# Fitting a minibinder to Gfh1, side chain by side chain

The target, transcription inhibitor protein Gfh1 from Peptostreptococcaceae incertae sedis (possibly just one domain of it): MISRDINNIDPEALIISILEEHMRNRIVTGCNVLLHDYKYDEQISYHIVDSHKADILENKISEVSPLGKALIGRKCGDEIEIDAPDGKEKYKILSWSR

The starting design, a 69-residue minibinder: NNNEEEERRRTIALQRKQAALLLIKVGFEAEEEVKEKGLSGEERERHVKRRFKKALNRIKLGFPPEAFQ

Predicted structure:
């Protein structure tokens, strides 16, 4: 009788809830991300979008671009490093929003 | 299939046009900055080159690799 309170938690529902919390705290496609660019010592915001919606004039980067792929799954305070034509470029993730 | 390949080709062509437009915009911005800062000679050339290199890096990092292979 007493053990049923512990066993009332659905393991699959718990796993899904943990995954949903994890996804809520990480960058995904559709996010706007504010970065510190260490190479040029400036801050820049990018919107991560589907490839067909990419538009560099509006700072919309593709989710499958080198920068988009490096940002997806990251969180505030993370630093990333990407190989660019002019050498390595390093960024710090300052904030993001959905 | 042919519709998906045609749409991909149109997307790449658009992205290349956007990159070209960004570089043109950066060229105008760089000349205005040179004027505002009173740069000339070697300082002017370094500033303009830096602005274009920055733009090129952002283009290459922000589009799918196939757009500029």
């Amino acid at each position: 009788m007493i053990s049923r309170d512990i066993n009332n938690i659905d393991p699959e529902a718990l796993i899904i809830s943990i995954l949903e919390e994890h996804m809520r705290n990480r960058i995904v496609t559709g996010c706007n991300v504010l970065l510190h660019d260490y190479k040029y010592d400036e801050q820049i915001s990018y919107h991560i979008v589907d490839s067909h919606k990419a538009d560099i004039l509006e700072n919309k980067i593709s989710e499958v671009s080198p920068l988009g792929k490096a940002l997806i799954g990251r969180k505030c305070g993370d630093e990333i490093e990407i190989d660019a034509p002019d050498g390595k470029e390093k960024y710090k993730i300052l904030s993001w929003s959905r | 299939n042919n519709n998906e390949e045609e749409e991909r080709r149109r997307t790449i062509a658009l992205q290349r046009k956007q990159a070209a437009l960004l570089l043109i915009k950066v060229g105008f911005e760089a000349e205005e900055e040179v004027k505002e800062k009173g740069l000339s000679g070697e300082e002017r050339e370094r500033h303009v080159k830096r602005r274009f290199k920055k733009a090129l890096n952002r283009i290459k990092l922000g589009f799918p690799p196939e757009a500029f292979q």

The binder met the target with two helices and a loop at its tail. Helix 1 lay along the target's stretch from Ser51 to Leu57. Helix 2 ran past the target's Tyr40 and acidic Asp37 and Glu42, ending near its Ser62, Leu67 and Ile82. All structures and binding changes here were computed, and none was observed in an experiment.

## Hydrogen bonds and salt bridges along the helices

The first step was p.Gly62Leu, at the end of helix 2, where the glycine made a backbone-to-backbone hydrogen bond with the target's Ser62. Introducing it decreased the predicted affinity. The variant had no reliable pose, but backbones this close probably left little room for a side chain. The starting design was kept.

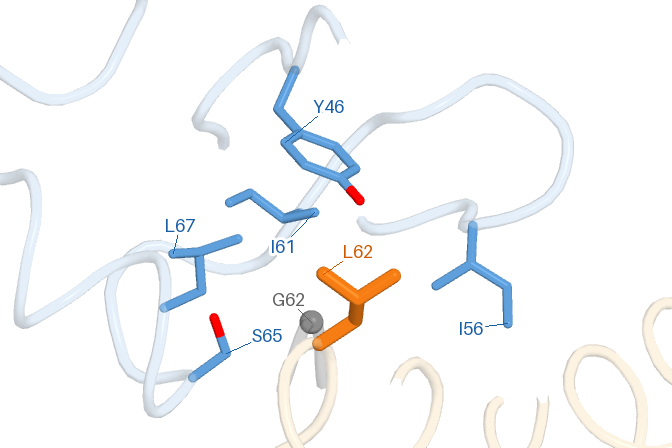
The p.Gly62Leu substitution near the target's Tyr46, Ile56, Ile61, Ser65 and Leu67, with the old side chain in gray, the new one in orange and target residues in blue. Dashes in these pictures mark polar contacts in a single prediction; the text goes by what most predictions agree on, which may be fewer bonds.

Next came p.Gln15Tyr in helix 1, replacing a glutamine that hydrogen-bonded to the backbone of the target's Ser51. Scored against the target, the variant showed a loss in predicted affinity. Its placement was uncertain, though a rigid ring may have been unable to reproduce the bond made by the flexible amide.

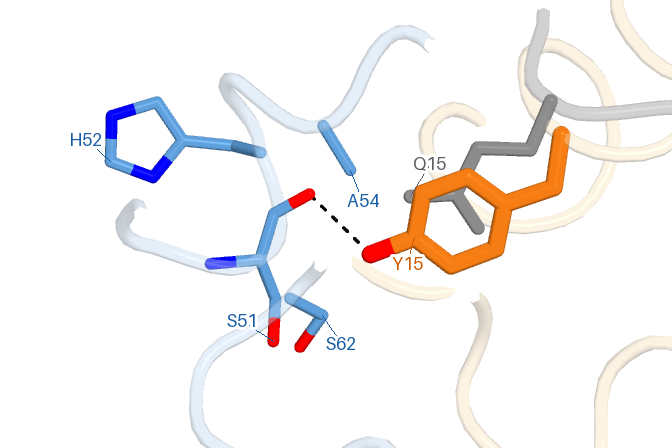
The p.Gln15Tyr substitution with the target's Ser51, His52, Ala54 and Ser62.

In helix 2, p.Lys54Glu changed a lysine that rested on the target's Tyr40 and formed a salt bridge with its Glu42. For predicted binding, this was highly detrimental. No dependable pose emerged. Reversing the charge presumably turned attraction to Glu42 into repulsion.

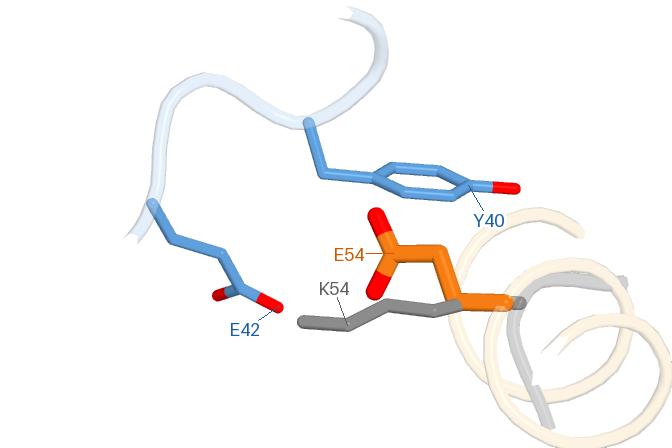
The p.Lys54Glu variant laid onto the earlier design's pose, with the target's Tyr40 and Glu42.

## Around the target's Pro85 and Leu57

The binder's Lys60, late in helix 2, leaned on the target's Pro85. Introducing p.Lys60Tyr increased the predicted affinity, giving a new best design so far. The tyrosine kept Pro85 and also reached the target's Pro66 and Ala84, probably because a flat ring covered these nonpolar residues better than a thin, charged chain. Nearby, the binder's Leu61 traded the target's Ala84 for Glu89, which the binder's Asn57 no longer packed against.

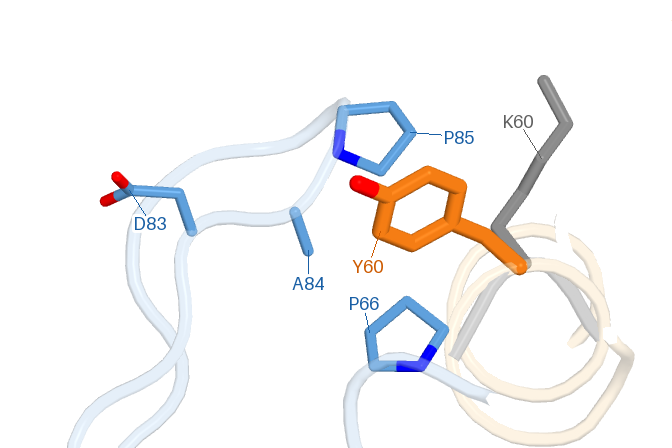
The p.Lys60Tyr substitution with the target's Pro66, Asp83, Ala84 and Pro85.

With Tyr60 in place, p.Gln18Leu altered a helix 1 glutamine lying against the target's Asp55 and Leu57. The variant scored about the same in predicted affinity and was not adopted. Leucine held on to Asp55 but lost Leu57, suggesting that extra nonpolar character offered little here.

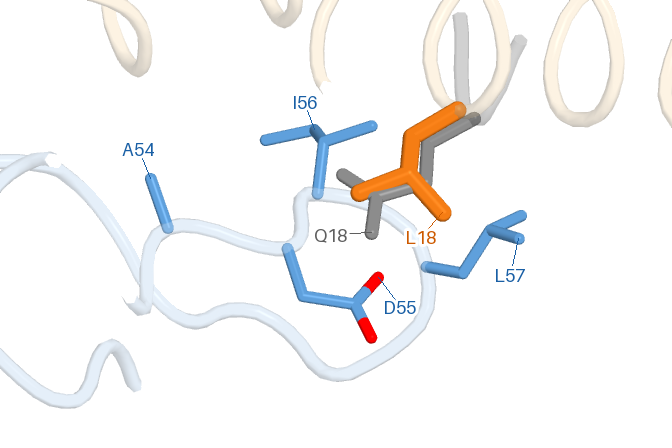
The p.Gln18Leu substitution with the target's Ala54, Asp55, Ile56 and Leu57.

The following step combined p.Leu22Lys in helix 1 with p.Phe63Ser and p.Pro64Met in the tail. Leu22 had touched the target's Ile56 and Leu57, Phe63 its Ala54 and Ile56, and Pro64 its Ser62. As far as modelled binding went, the set was beneficial, and all three entered the best design so far.

Lys22 retained only Leu57, Ser63 just grazed the target's Ser65 and Pro66, and Met64 settled against its Ser51. Elsewhere, the binder's Thr11, Lys53 and Asn57 picked up the target's Ser51, Asp86 and Ala84, respectively. The binder's Arg50 left the target's Tyr40, and its Arg58 lost a hydrogen bond to the target's Asn59. The binder may have reseated slightly, but no single substitution could be credited.

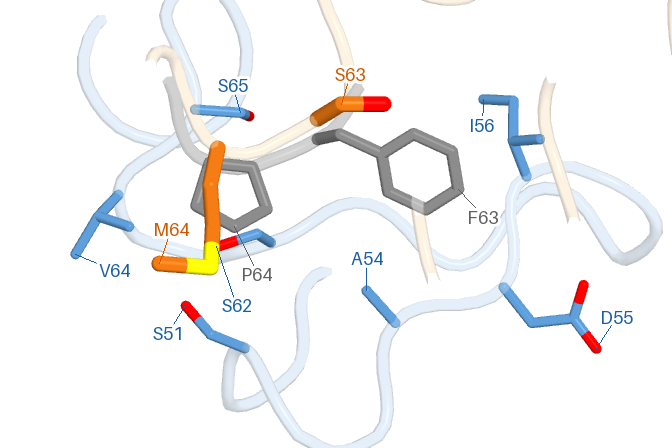
The p.Phe63Ser and p.Pro64Met substitutions with target residues including Ser51, Ala54, Ile56, Ser62 and Ser65.

## The middle of helix 1

The binder's Leu21, which sat against the target's Leu57, was changed by p.Leu21His. Introducing it sharply decreased the predicted affinity. The complex could not be modelled with confidence. A polar ring was probably a poor replacement in a greasy contact between two leucines.

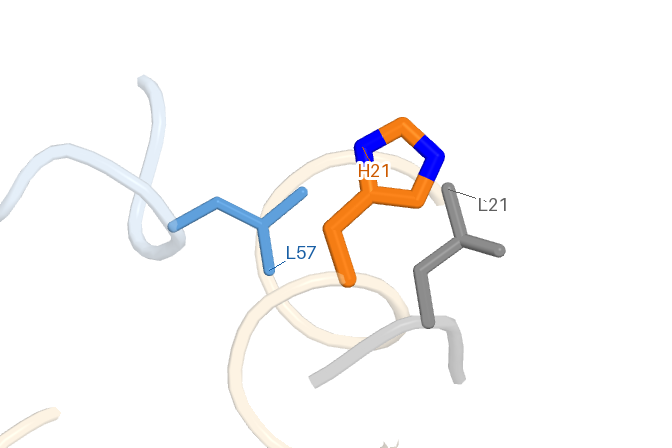
The p.Leu21His variant laid onto the earlier design's pose, with the target's Leu57.

One position earlier, p.Ala20Ile enlarged a residue with no consistent target contact. The variant showed a large loss in predicted affinity and lacked a reliable pose. Interface contacts did not explain this, although a bulky, branched side chain might have crowded the binder's own fold.

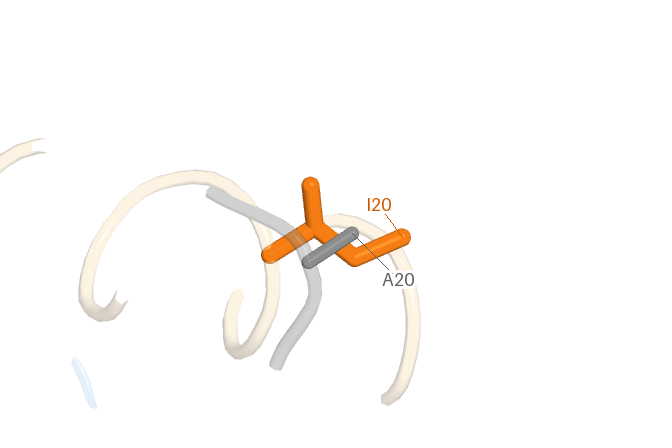
The p.Ala20Ile variant laid onto the earlier design's pose, with no target residue close enough to draw.

The binder's Lys17 likewise had no lasting partner on the target. For computed binding, p.Lys17Leu was strongly detrimental, and the pose became uncertain. There was no lost contact to blame, though removing a positive charge may have weakened longer-range attraction to the acidic target.

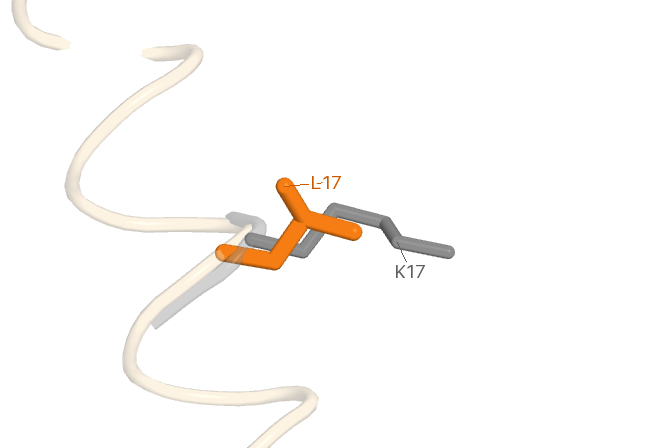
The p.Lys17Leu variant laid onto the earlier design's pose, with no target residue near enough to show.

## The end of helix 2 and the tail

In the tail, p.Ala67Val changed another residue that made no regular contact with the target. Introducing it increased the predicted affinity, and it joined the best design so far. Valine also stayed off the target, while the binder's Gln15 gained packing against the target's Ala54. Any effect was probably indirect, and the contacts did not reveal its cause.

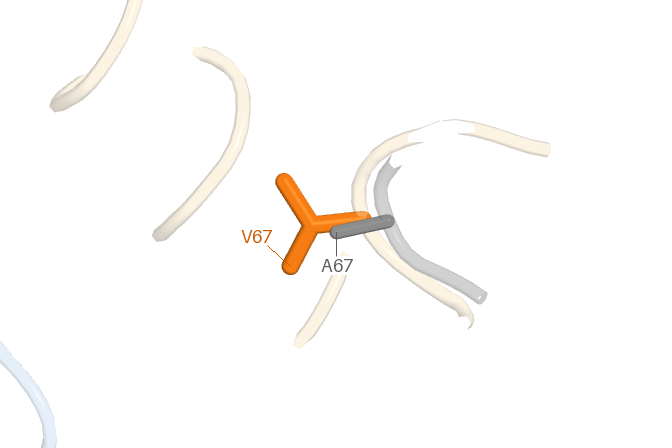
The p.Ala67Val substitution, with no target residue close enough to draw.

Back in helix 2, p.Ile59Met replaced an isoleucine resting on the target's Ile56. Scored against the target, this variant showed a steep loss in predicted affinity. No trustworthy pose was found. Both side chains are nonpolar, so the compact, branched shape of isoleucine may have been what mattered.

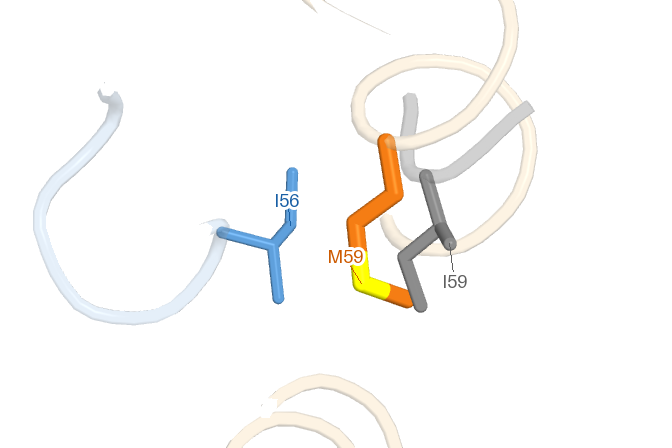
The p.Ile59Met variant laid onto the earlier design's pose, with the target's Ile56.

Then came p.Leu61Lys. The leucine's backbone hydrogen-bonded to the target's Ser65 and to the backbone of its Leu67, while the side chain nestled against the target's Ile82, Ala84, Glu89 and Tyr91. For predicted binding, the substitution was severely detrimental. The variant could not be placed reliably, most likely because it would have buried a charge in a largely nonpolar pocket.

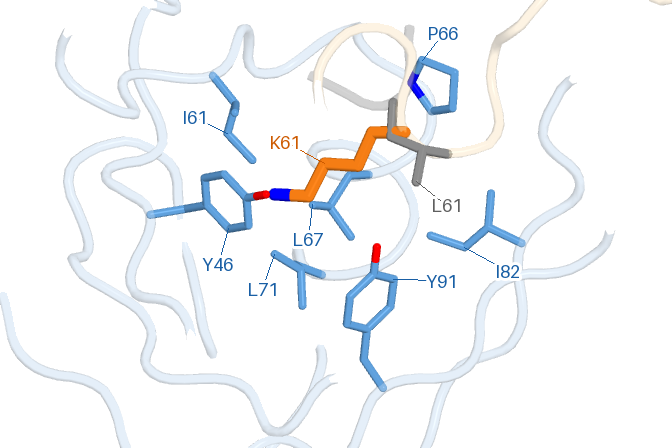
The p.Leu61Lys variant laid onto the earlier design's pose, with target residues including Tyr46, Ile61, Leu67, Ile82 and Tyr91.

The tail was revisited with p.Ser63Leu, where the serine only brushed the target's Ser65 and Pro66. Introducing it increased the predicted affinity, making this the best design so far. Leucine packed against the target's Ile56, as the original phenylalanine had, although the binder's Gln15 lost its contact with the target's Ala54. Covering Ile56 again was the likely benefit, which suggested that the earlier triple substitution had gained despite its serine.

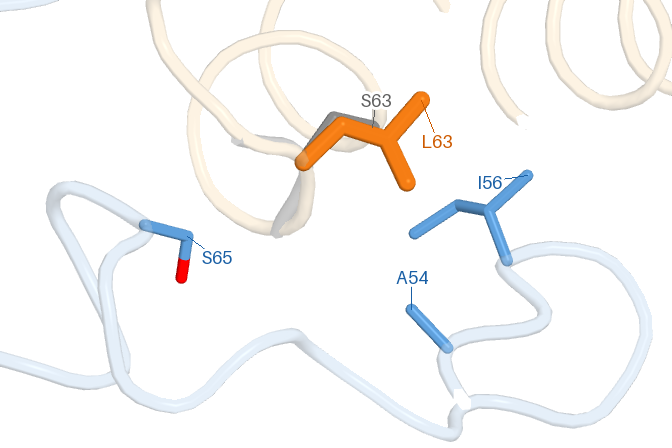
The p.Ser63Leu substitution with the target's Ala54, Ile56 and Ser65.

## The edges of the interface

Farther along helix 1, p.Lys25Asp reversed the charge of a residue that only skimmed the target's Leu57. The variant showed a large loss in predicted affinity. Aspartate still skimmed Leu57, but the binder's Leu63 lost its hold on the target's Ile56. An added negative charge near an acidic target may have shifted the fit, though the contacts explained little of so large a drop.

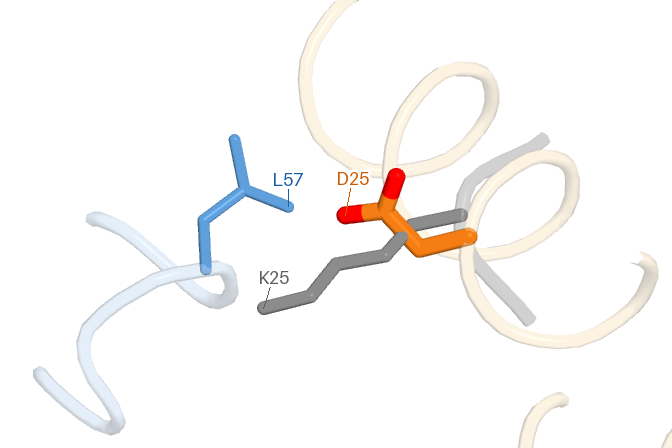
The p.Lys25Asp substitution with the target's Leu57.

Another step joined p.Gln15Met, p.Lys54Arg and p.Tyr60Met. Gln15 had bonded to the backbone of the target's Ser51, Lys54 had engaged its Tyr40 and Glu42, and Tyr60 had covered its Pro66, Ala84 and Pro85. For modelled binding, the combination was highly detrimental and left no credible pose. Arginine preserved the charge, whereas the methionines removed a hydrogen-bonding amide and an aromatic ring. Those losses were plausible causes, but the three effects could not be separated.

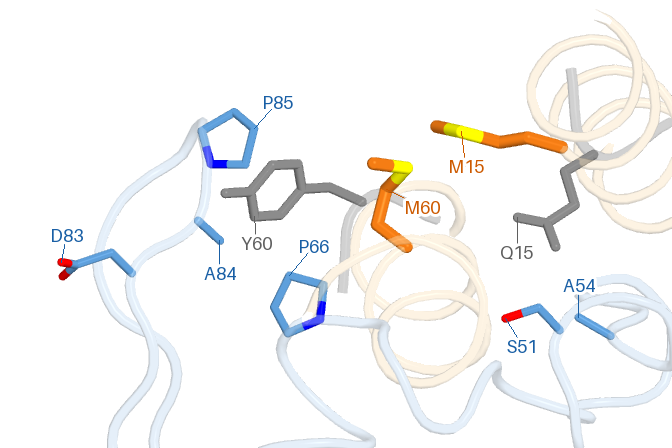
The variant with p.Tyr60Met and p.Gln15Met laid onto the earlier design's pose, with target residues including Ser51, Ala54, Pro66, Ala84 and Pro85.

In the tail, p.Met64Glu replaced a methionine lying against the target's Ser51 and Val64. Introducing it left the predicted affinity about unchanged, so methionine stayed. Glutamate hydrogen-bonded to the target's Ser51 and Ser62, apparently exchanging packing for polar contacts of similar worth.

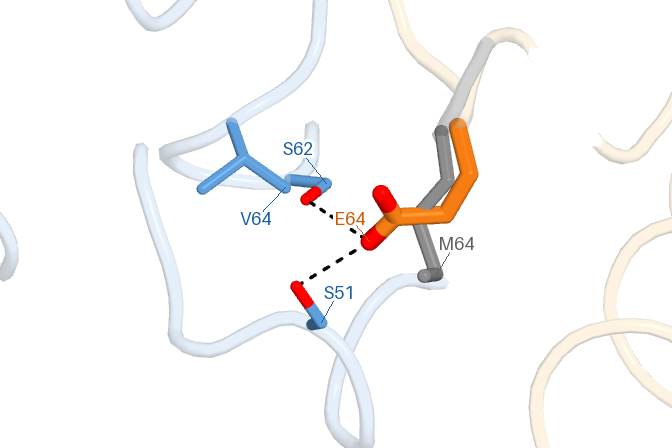
The p.Met64Glu substitution with the target's Ser51, Ser62 and Val64.

## What this surface of Gfh1 asked of a binder

The best design overall carried p.Leu22Lys, p.Lys60Tyr, p.Phe63Leu (by way of serine), p.Pro64Met and p.Ala67Val. It had a confidently modelled interface and was predicted to bind far better than the start.

Its sequence: NNNEEEERRRTIALQRKQAALKLIKVGFEAEEEVKEKGLSGEERERHVKRRFKKALNRIYLGLMPEVFQ

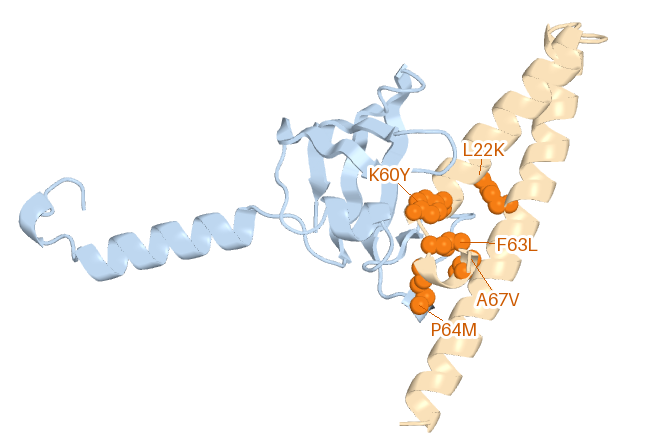
The whole final complex, with the target in pale blue, the binder in pale orange and side chains that differ from the start as orange spheres.

The predictions favored a nonpolar center at the end of helix 2. The binder's Leu61 filled the pocket by the target's Ile82 and Tyr91, its Gly62 allowed the backbones to meet, and its aromatic Tyr60 covered the target's Pro66 and Pro85. They also favored the binder's Ile59 and Leu63 near the target's Ile56, and its Leu21 against the target's Leu57.

Around that center, the preferred design kept Gln15 for the backbone of the target's Ser51, and positive Lys54 and Arg58 for the target's acidic patch, although Arg58 was never varied. Binder positions 18 and 64 accepted either polar or nonpolar side chains, and valine was preferred to alanine at 67 for unclear reasons.

The predictions argued against acids at binder positions 25 and 54, bulk at 20 and 62, polar or charged replacements for Leu21 and Leu61, and trading Lys17 for leucine, even though it had no steady contact with the target.